Engineer: The target is a surface antigen domain-containing protein from Burkholderiales, with this sequence: MKRFLTIMVLLGGVATSVQAQSNLRFLQNTPISKFKGADTELLTKALNQALDTGEDGTPVTWKNNDTGSSGSITPSKDPEGRSNCRKALVKNRHQKLYNATEAVFCKANDKWKLVSN

The starting binder is a nanobody: QVQLVESGGGLVQAGGSLRLACIASGRSISGDAMAWFRQAPGKEREFVAAISANGLTTYYGESVKGRFTISRDNAKNTVYLQMNRLKPEDTAVYFCAADFLGGGDPDDPSEYDFWGQGTQVTVSS

Predicted structure:
């Protein structure tokens, strides 16, 4: 299972195997489907930075010139006002492929966990 | 992904004002950083103004600072450039641009993923 798919598809809770199925066709032609392991590491680092210390409304960006992948995470206030949660606008780019998703993360045991998107 | 269409250009006498609009379609630009660039004949493209996605931070080229104002109306998916005290050297084609990721240097045209076709502004003496 690809680590990035686990991060992006989780509907909340701990990262586990996704109930993968007919598959990954819904990911075709998305930037995520083109990401290498190094891209996923950069994304994860930027996500944690944005959620831990990022200012609301200010994007934290990452870029991998070797793969042509890049992205940004823009944190904002949790729509439900939970003090341990933040919303993130996650933008991904690979060449001419672009995707943007909003997701809410809540911190448990010093780790940010996806709780909705 | 997004189409940007500029309007509001035209011929104006020096000292006059124009308001440019950049209307986006295809998706919302509320999460994009937006900018205006211009290009006069025989010159390189020049940075004019930029505005952050949330609208709280603006940037201006030195030659237009104090005379031009960038603003955005995310509900209308539109970015504006108010140009006051126009000079003949402001004559150029004005382009709207969108930085999808929102974190690039505002004055670097390579940070902008989407561009409009431009609108001509001509300032006569």

Where do they meet?

Analyst: Mainly on the target's strands. Every structure here is modeled, and every verdict on binding is a prediction from that model rather than a measurement. Numbering is sequential along each chain, with no antibody scheme.

Target Lys91 is the hub, with backbone hydrogen bonds from binder Gly31 and Phe100 and a salt bridge from Asp32. Binder Leu101 lies across target Ser70, Gly71, Ser72 and Lys91. Target Tyr98 is surrounded by binder Gln1, Phe100, Asp113 and Phe114, and Asp113 also pairs with target Arg93.

Engineer: What happens with Leu101Arg and Gly102Leu, both in CDR3?

Analyst: That mutant ranks far worse than the starting design, our incumbent, and has no reliable docked position. Leu101 covers the target's Ser70 to Ser72 stretch and makes a backbone hydrogen bond to Ser72, while Gly102 only grazes target Pro59. Arginine would bring positive charge next to target Lys91, and leucine would restrict a flexible glycine position. Either could be responsible.

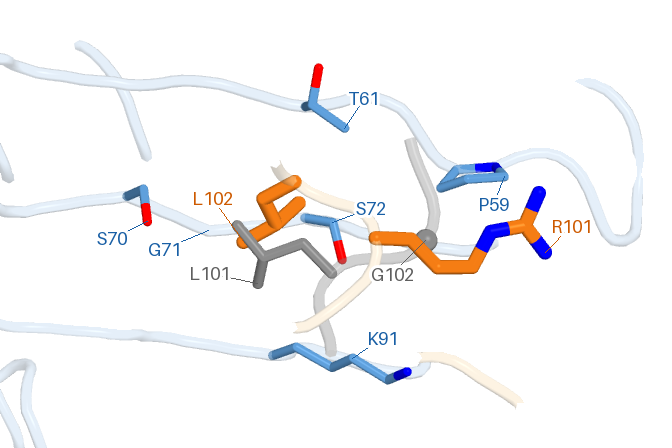
Leu101Arg and Gly102Leu near target Pro59, Ser70 to Ser72 and Lys91, with old side chains gray, new ones orange and target residues blue. Only one of the repeated predictions is pictured each time, with dashes for its possible hydrogen bonds; only those that persist from model to model count as bonds in the text.

Engineer: And Gly31Asp in CDR1 with Phe100Lys in CDR3?

Analyst: The calculation strongly disfavors it, and no dependable complex emerges. Both original residues hydrogen-bond to target Lys91 through the backbone, and Phe100 also rests against Lys91 and Tyr98. Aspartate might suit a lysine neighbor, but Lys100 trades an aromatic ring for a like charge. I suspect that trade, though the mutations aren't separated.

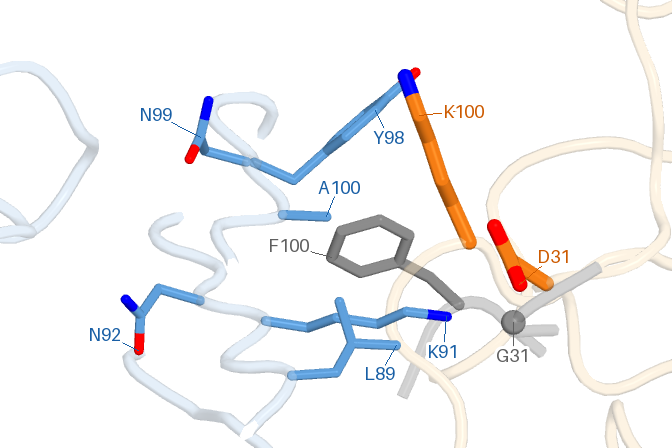
Gly31Asp and Phe100Lys beside target Leu89, Lys91 and Tyr98.

Engineer: How does Gly102Asp do alone?

Analyst: It is predicted to bind more weakly. Aspartate sits against target Pro59, which glycine merely brushes, so the added contact doesn't explain the decline. Lost flexibility or an unpaired charge might.

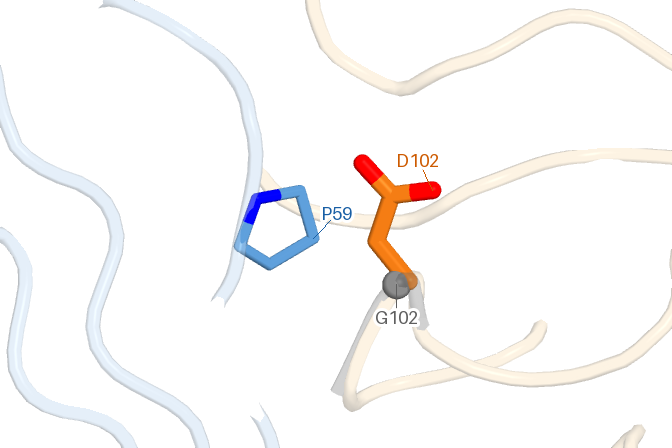
Gly102Asp next to target Pro59.

Engineer: What about Gly31Glu, Phe100Gln and Leu101Gln together?

Analyst: They rank far worse, and the model can't place the binder with confidence. All three original residues engage target Lys91. The glutamines replace the hydrophobic side chains covering Tyr98 and the Ser70 stretch, and polar amides probably make poor substitutes there. Glu31's share is unknown.

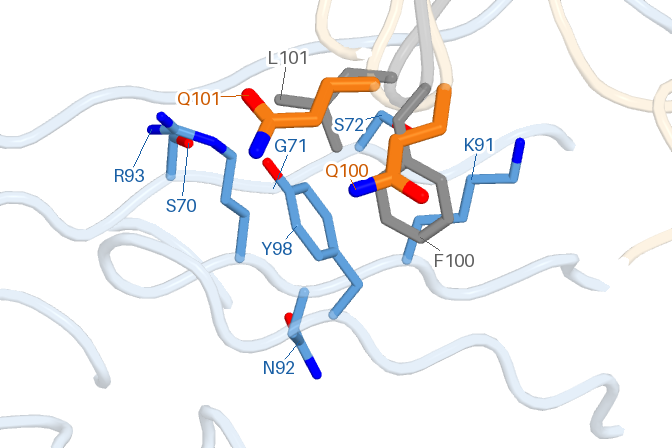
Phe100Gln and Leu101Gln, overlaid on the earlier design's pose, near target Ser70 to Ser72, Lys91 and Tyr98.

Engineer: Suppose the only mutation is Leu101Ala.

Analyst: Predicted binding is much weaker, with no trustworthy pose. Alanine could in principle keep the backbone hydrogen bond to target Ser72, so this points to the leucine side chain. Target Gly71 has no side chain, and leucine probably fills the space above it in a way a methyl group can't.

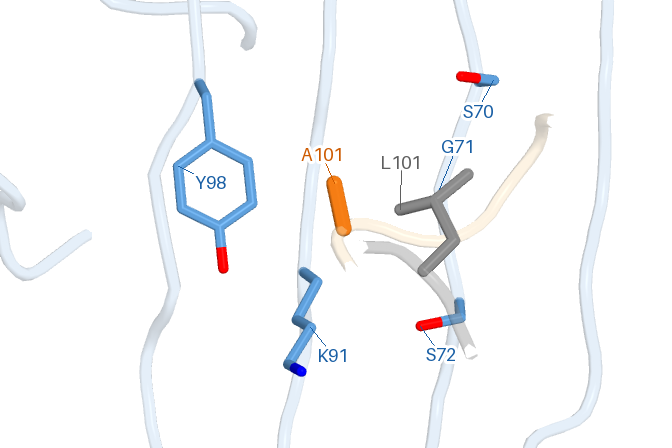
Leu101Ala facing target Ser70, Gly71, Ser72 and Lys91.

Engineer: And Leu101Thr?

Analyst: Strongly disfavored by the calculation, again without a settled binding mode. A hydroxyl might seem suited to the target's serines, but threonine is shorter than leucine and branches near the backbone. The patch seems to need nonpolar reach more than another polar group.

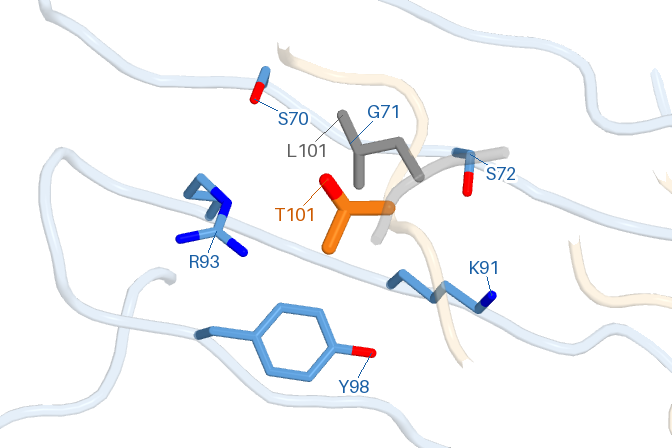
Leu101Thr near target Ser70 to Ser72, Lys91 and Arg93.

Engineer: Where do Phe100Ser, Asp113Glu and Phe114Trp land, all in CDR3?

Analyst: The mutant ranks far worse, and its placement is uncertain. All three original residues touch target Tyr98, and Asp113 also hydrogen-bonds to it while bridging to Arg93. Serine removes a ring, glutamate lengthens the acid's reach and tryptophan adds bulk. That plausibly dismantles the fit around the tyrosine, but I can't apportion the damage.

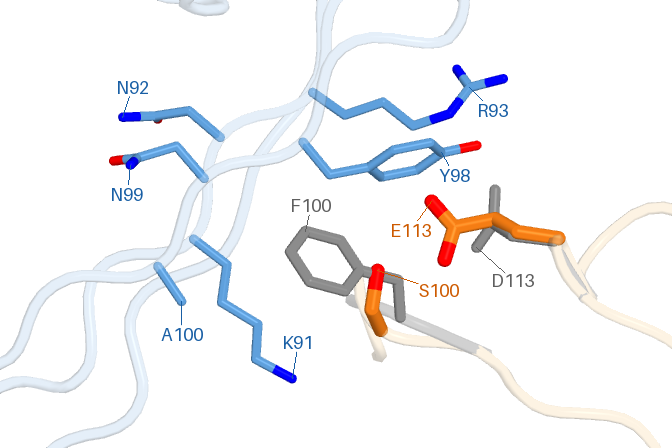
Phe100Ser and Asp113Glu, overlaid on the earlier design's pose, by target Lys91, Arg93 and Tyr98.

Engineer: How about Gly31Trp, Phe100His and Asp113Lys?

Analyst: It is predicted to bind far more weakly, and no convincing arrangement appears. Lys113 would put a positive charge where aspartate pairs with target Arg93. Histidine is smaller and more polar than the phenylalanine against Tyr98, and tryptophan may crowd the backbone contact with Lys91. Any of these could contribute.

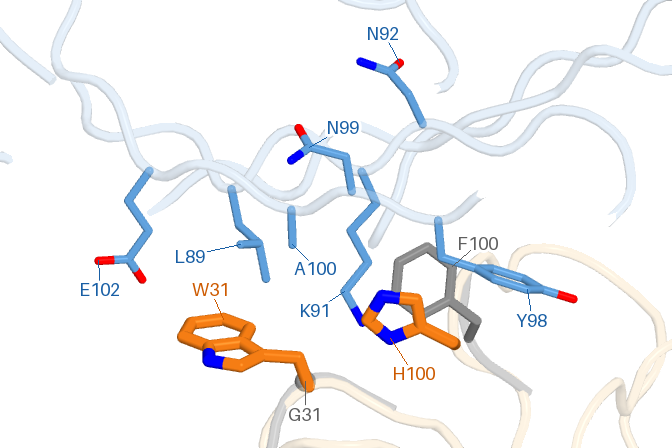
Gly31Trp and Phe100His, overlaid on the earlier design's pose, near target Leu89, Lys91 and Tyr98.

Engineer: What does Pro109Glu in CDR3 do?

Analyst: The calculation favors it, so it becomes the incumbent. Neither proline nor glutamate touches the target consistently, so contacts don't account for the gain. Removing proline may let the loop settle differently, or the extra negative charge may complement this basic face from a distance.

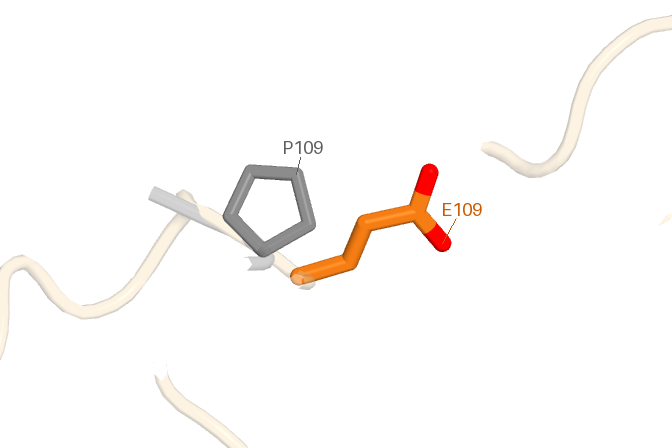
Pro109Glu, with no target residue near enough to draw.

Engineer: On that background, what of Gly102Gln with Gly103Pro?

Analyst: It ranks far worse, with no secure docking. Both CDR3 glycines skim target Pro59, and Gly103 also skims Thr61. With so little contact to lose, backbone shape is a likely cause, since glycine allows turns that proline in particular forbids.

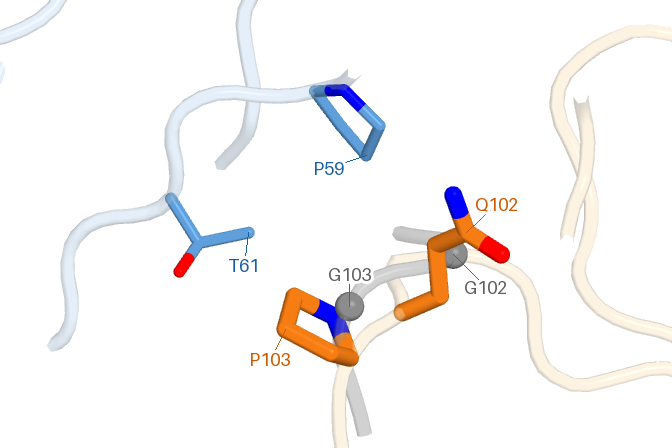
Gly102Gln and Gly103Pro beside target Pro59 and Thr61.

Engineer: And Gly103Leu by itself?

Analyst: Predicted binding is much weaker, and the pose is no longer reliable. Here position 103 is isolated: despite its faint contact with target Pro59 and Thr61, it matters. It may need glycine's backbone freedom or lack room for a side chain, and either would fit the proline mutant too.

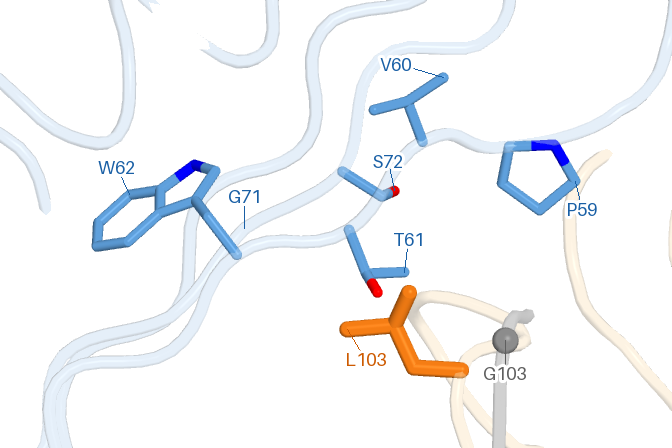
Gly103Leu, overlaid on the earlier design's pose, near target Pro59, Thr61 and Trp62.

Engineer: What about Phe100Trp, Leu101Trp and Gly102Phe?

Analyst: The calculation disfavors that heavily and finds no credible complex. In the incumbent, Phe100 fits against target Lys91, Tyr98 and Asn99, Leu101 covers the Ser70 stretch, and Gly102 just reaches Pro59. Three consecutive enlargements probably overfill the space, so extra hydrophobic bulk is no guarantee of a better fit.

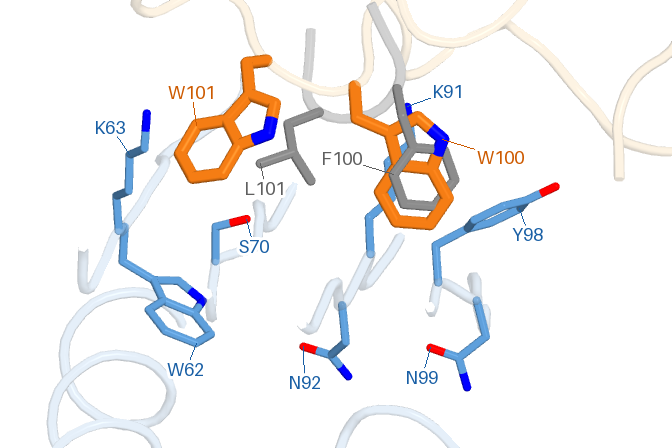
Phe100Trp and Leu101Trp near target Ser70, Lys91, Tyr98 and Asn99.

Engineer: How does Gly31Asn fare with Leu56Arg, in CDR2?

Analyst: It is predicted to bind more tightly and takes over as the incumbent, keeping Glu109. Asn31 retains the backbone hydrogen bond to target Lys91 and adds contact with Leu89. Binder Leu56 has no lasting contact, whereas arginine forms a salt bridge with target Glu55 and a hydrogen bond to the backbone of target Asp56. A long, positive side chain suits that acidic loop. Binder Arg27 also no longer sits close to the like-charged Lys91. All of this could help, so neither mutation gets sole credit.

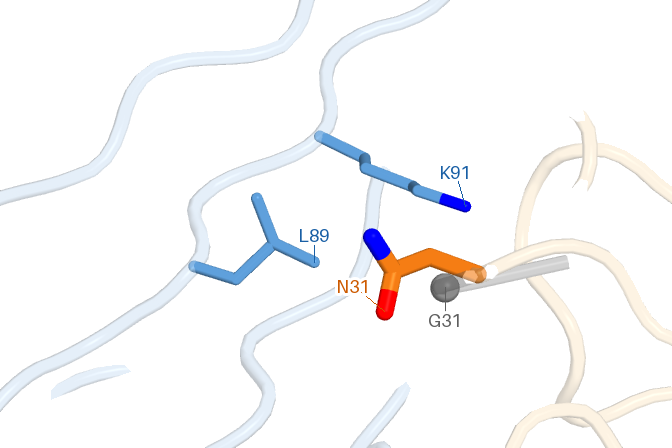
Gly31Asn beside target Leu89 and Lys91.

Engineer: From there, what about Asn31Ser, Gly102Asp and, also in CDR3, Asp107Pro?

Analyst: The mutant ranks better, and all three mutations carry into the new incumbent. Ser31 gives up the Leu89 contact but adds a second hydrogen bond to target Lys91. Asp102 leans on target Pro59, and binder Phe100 gains contact with target Asn99, which comes and goes between designs. Position 107 has no stable contact before or after, though proline may stiffen the loop.

Gly102Asp alone is disfavored in the starting design. Either the changed surroundings suit it or the other mutations outweigh its cost.

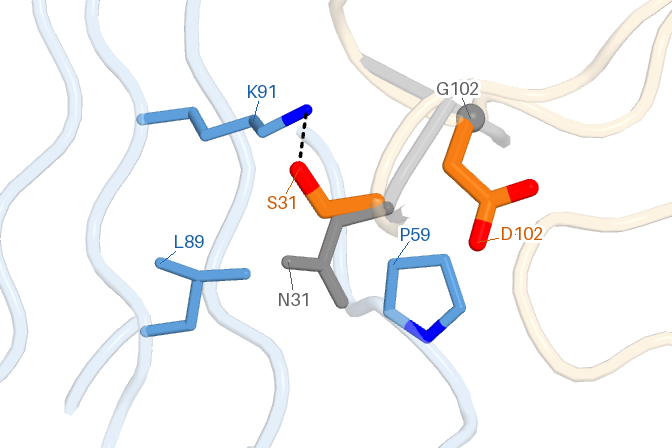
Asn31Ser and Gly102Asp near target Pro59, Leu89 and Lys91.

Engineer: And Leu101Val?

Analyst: Predicted binding is weaker, so the incumbent stays. Valine touches target Gly71 and Arg93 but loses Ser70, Ser72 and Lys91, including the Ser72 hydrogen bond. The interface shifts elsewhere too. Binder Asp99 gains a salt bridge to target Arg93, and binder Asn54 swaps its hydrogen bond from the target's Gly57 backbone to Thr58. Binder Arg56 loses its bond to target Asp56, and Arg27 is again near Lys91. As with alanine and threonine, a shorter side chain seems unable to span the patch.

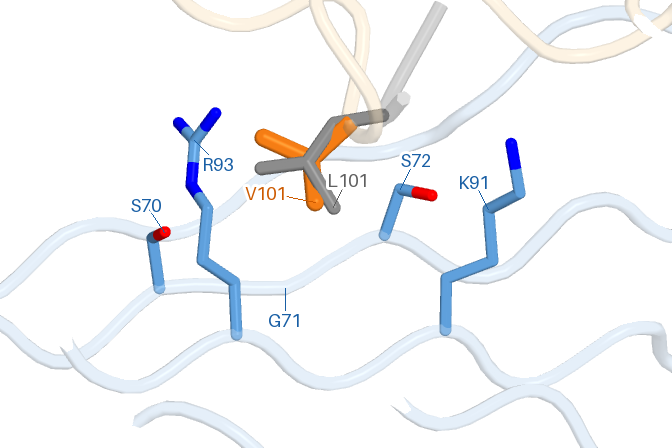
Leu101Val near target Ser70 to Ser72, Lys91 and Arg93.

Engineer: Which design is best overall?

Analyst: The one carrying Gly31Ser, Leu56Arg, Gly102Asp, Asp107Pro and Pro109Glu. It ranks far better than the start, with a confidently predicted interface: QVQLVESGGGLVQAGGSLRLACIASGRSISSDAMAWFRQAPGKEREFVAAISANGRTTYYGESVKGRFTISRDNAKNTVYLQMNRLKPEDTAVYFCAADFLDGGDPPDESEYDFWGQGTQVTVSS

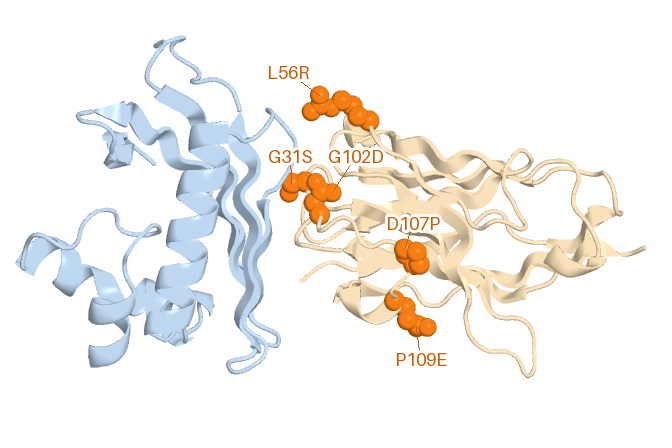
The final complex, with the target pale blue, the binder pale orange and side chains that differ from the start as orange spheres.

Engineer: So what does this target want from a binder?

Analyst: The predictions favor a hydrophobic center ringed by matched charges. Leu101 spans the target's Ser70 to Ser72 stretch, while Phe100 and Phe114 lie against target Tyr98. Phe100 looks worth keeping, although it is only ever replaced alongside other residues.

Around that center, binder Asp32 pairs with target Lys91, Asp113 with Arg93, Glu111 with Lys63, and Arg56 with Glu55. A small polar residue at binder position 31 suits Lys91, and Asn54 hydrogen-bonds to the target's Gly57 backbone. Glutamate is favored over proline at 109, while Asp102 and Pro107 are supported only in combination.

The predictions argue against shortening Leu101 or replacing Gly103. More tentatively, they warn against crowding positions 100 to 102 with large rings, or pointing positive charge at target Lys91 and Arg93.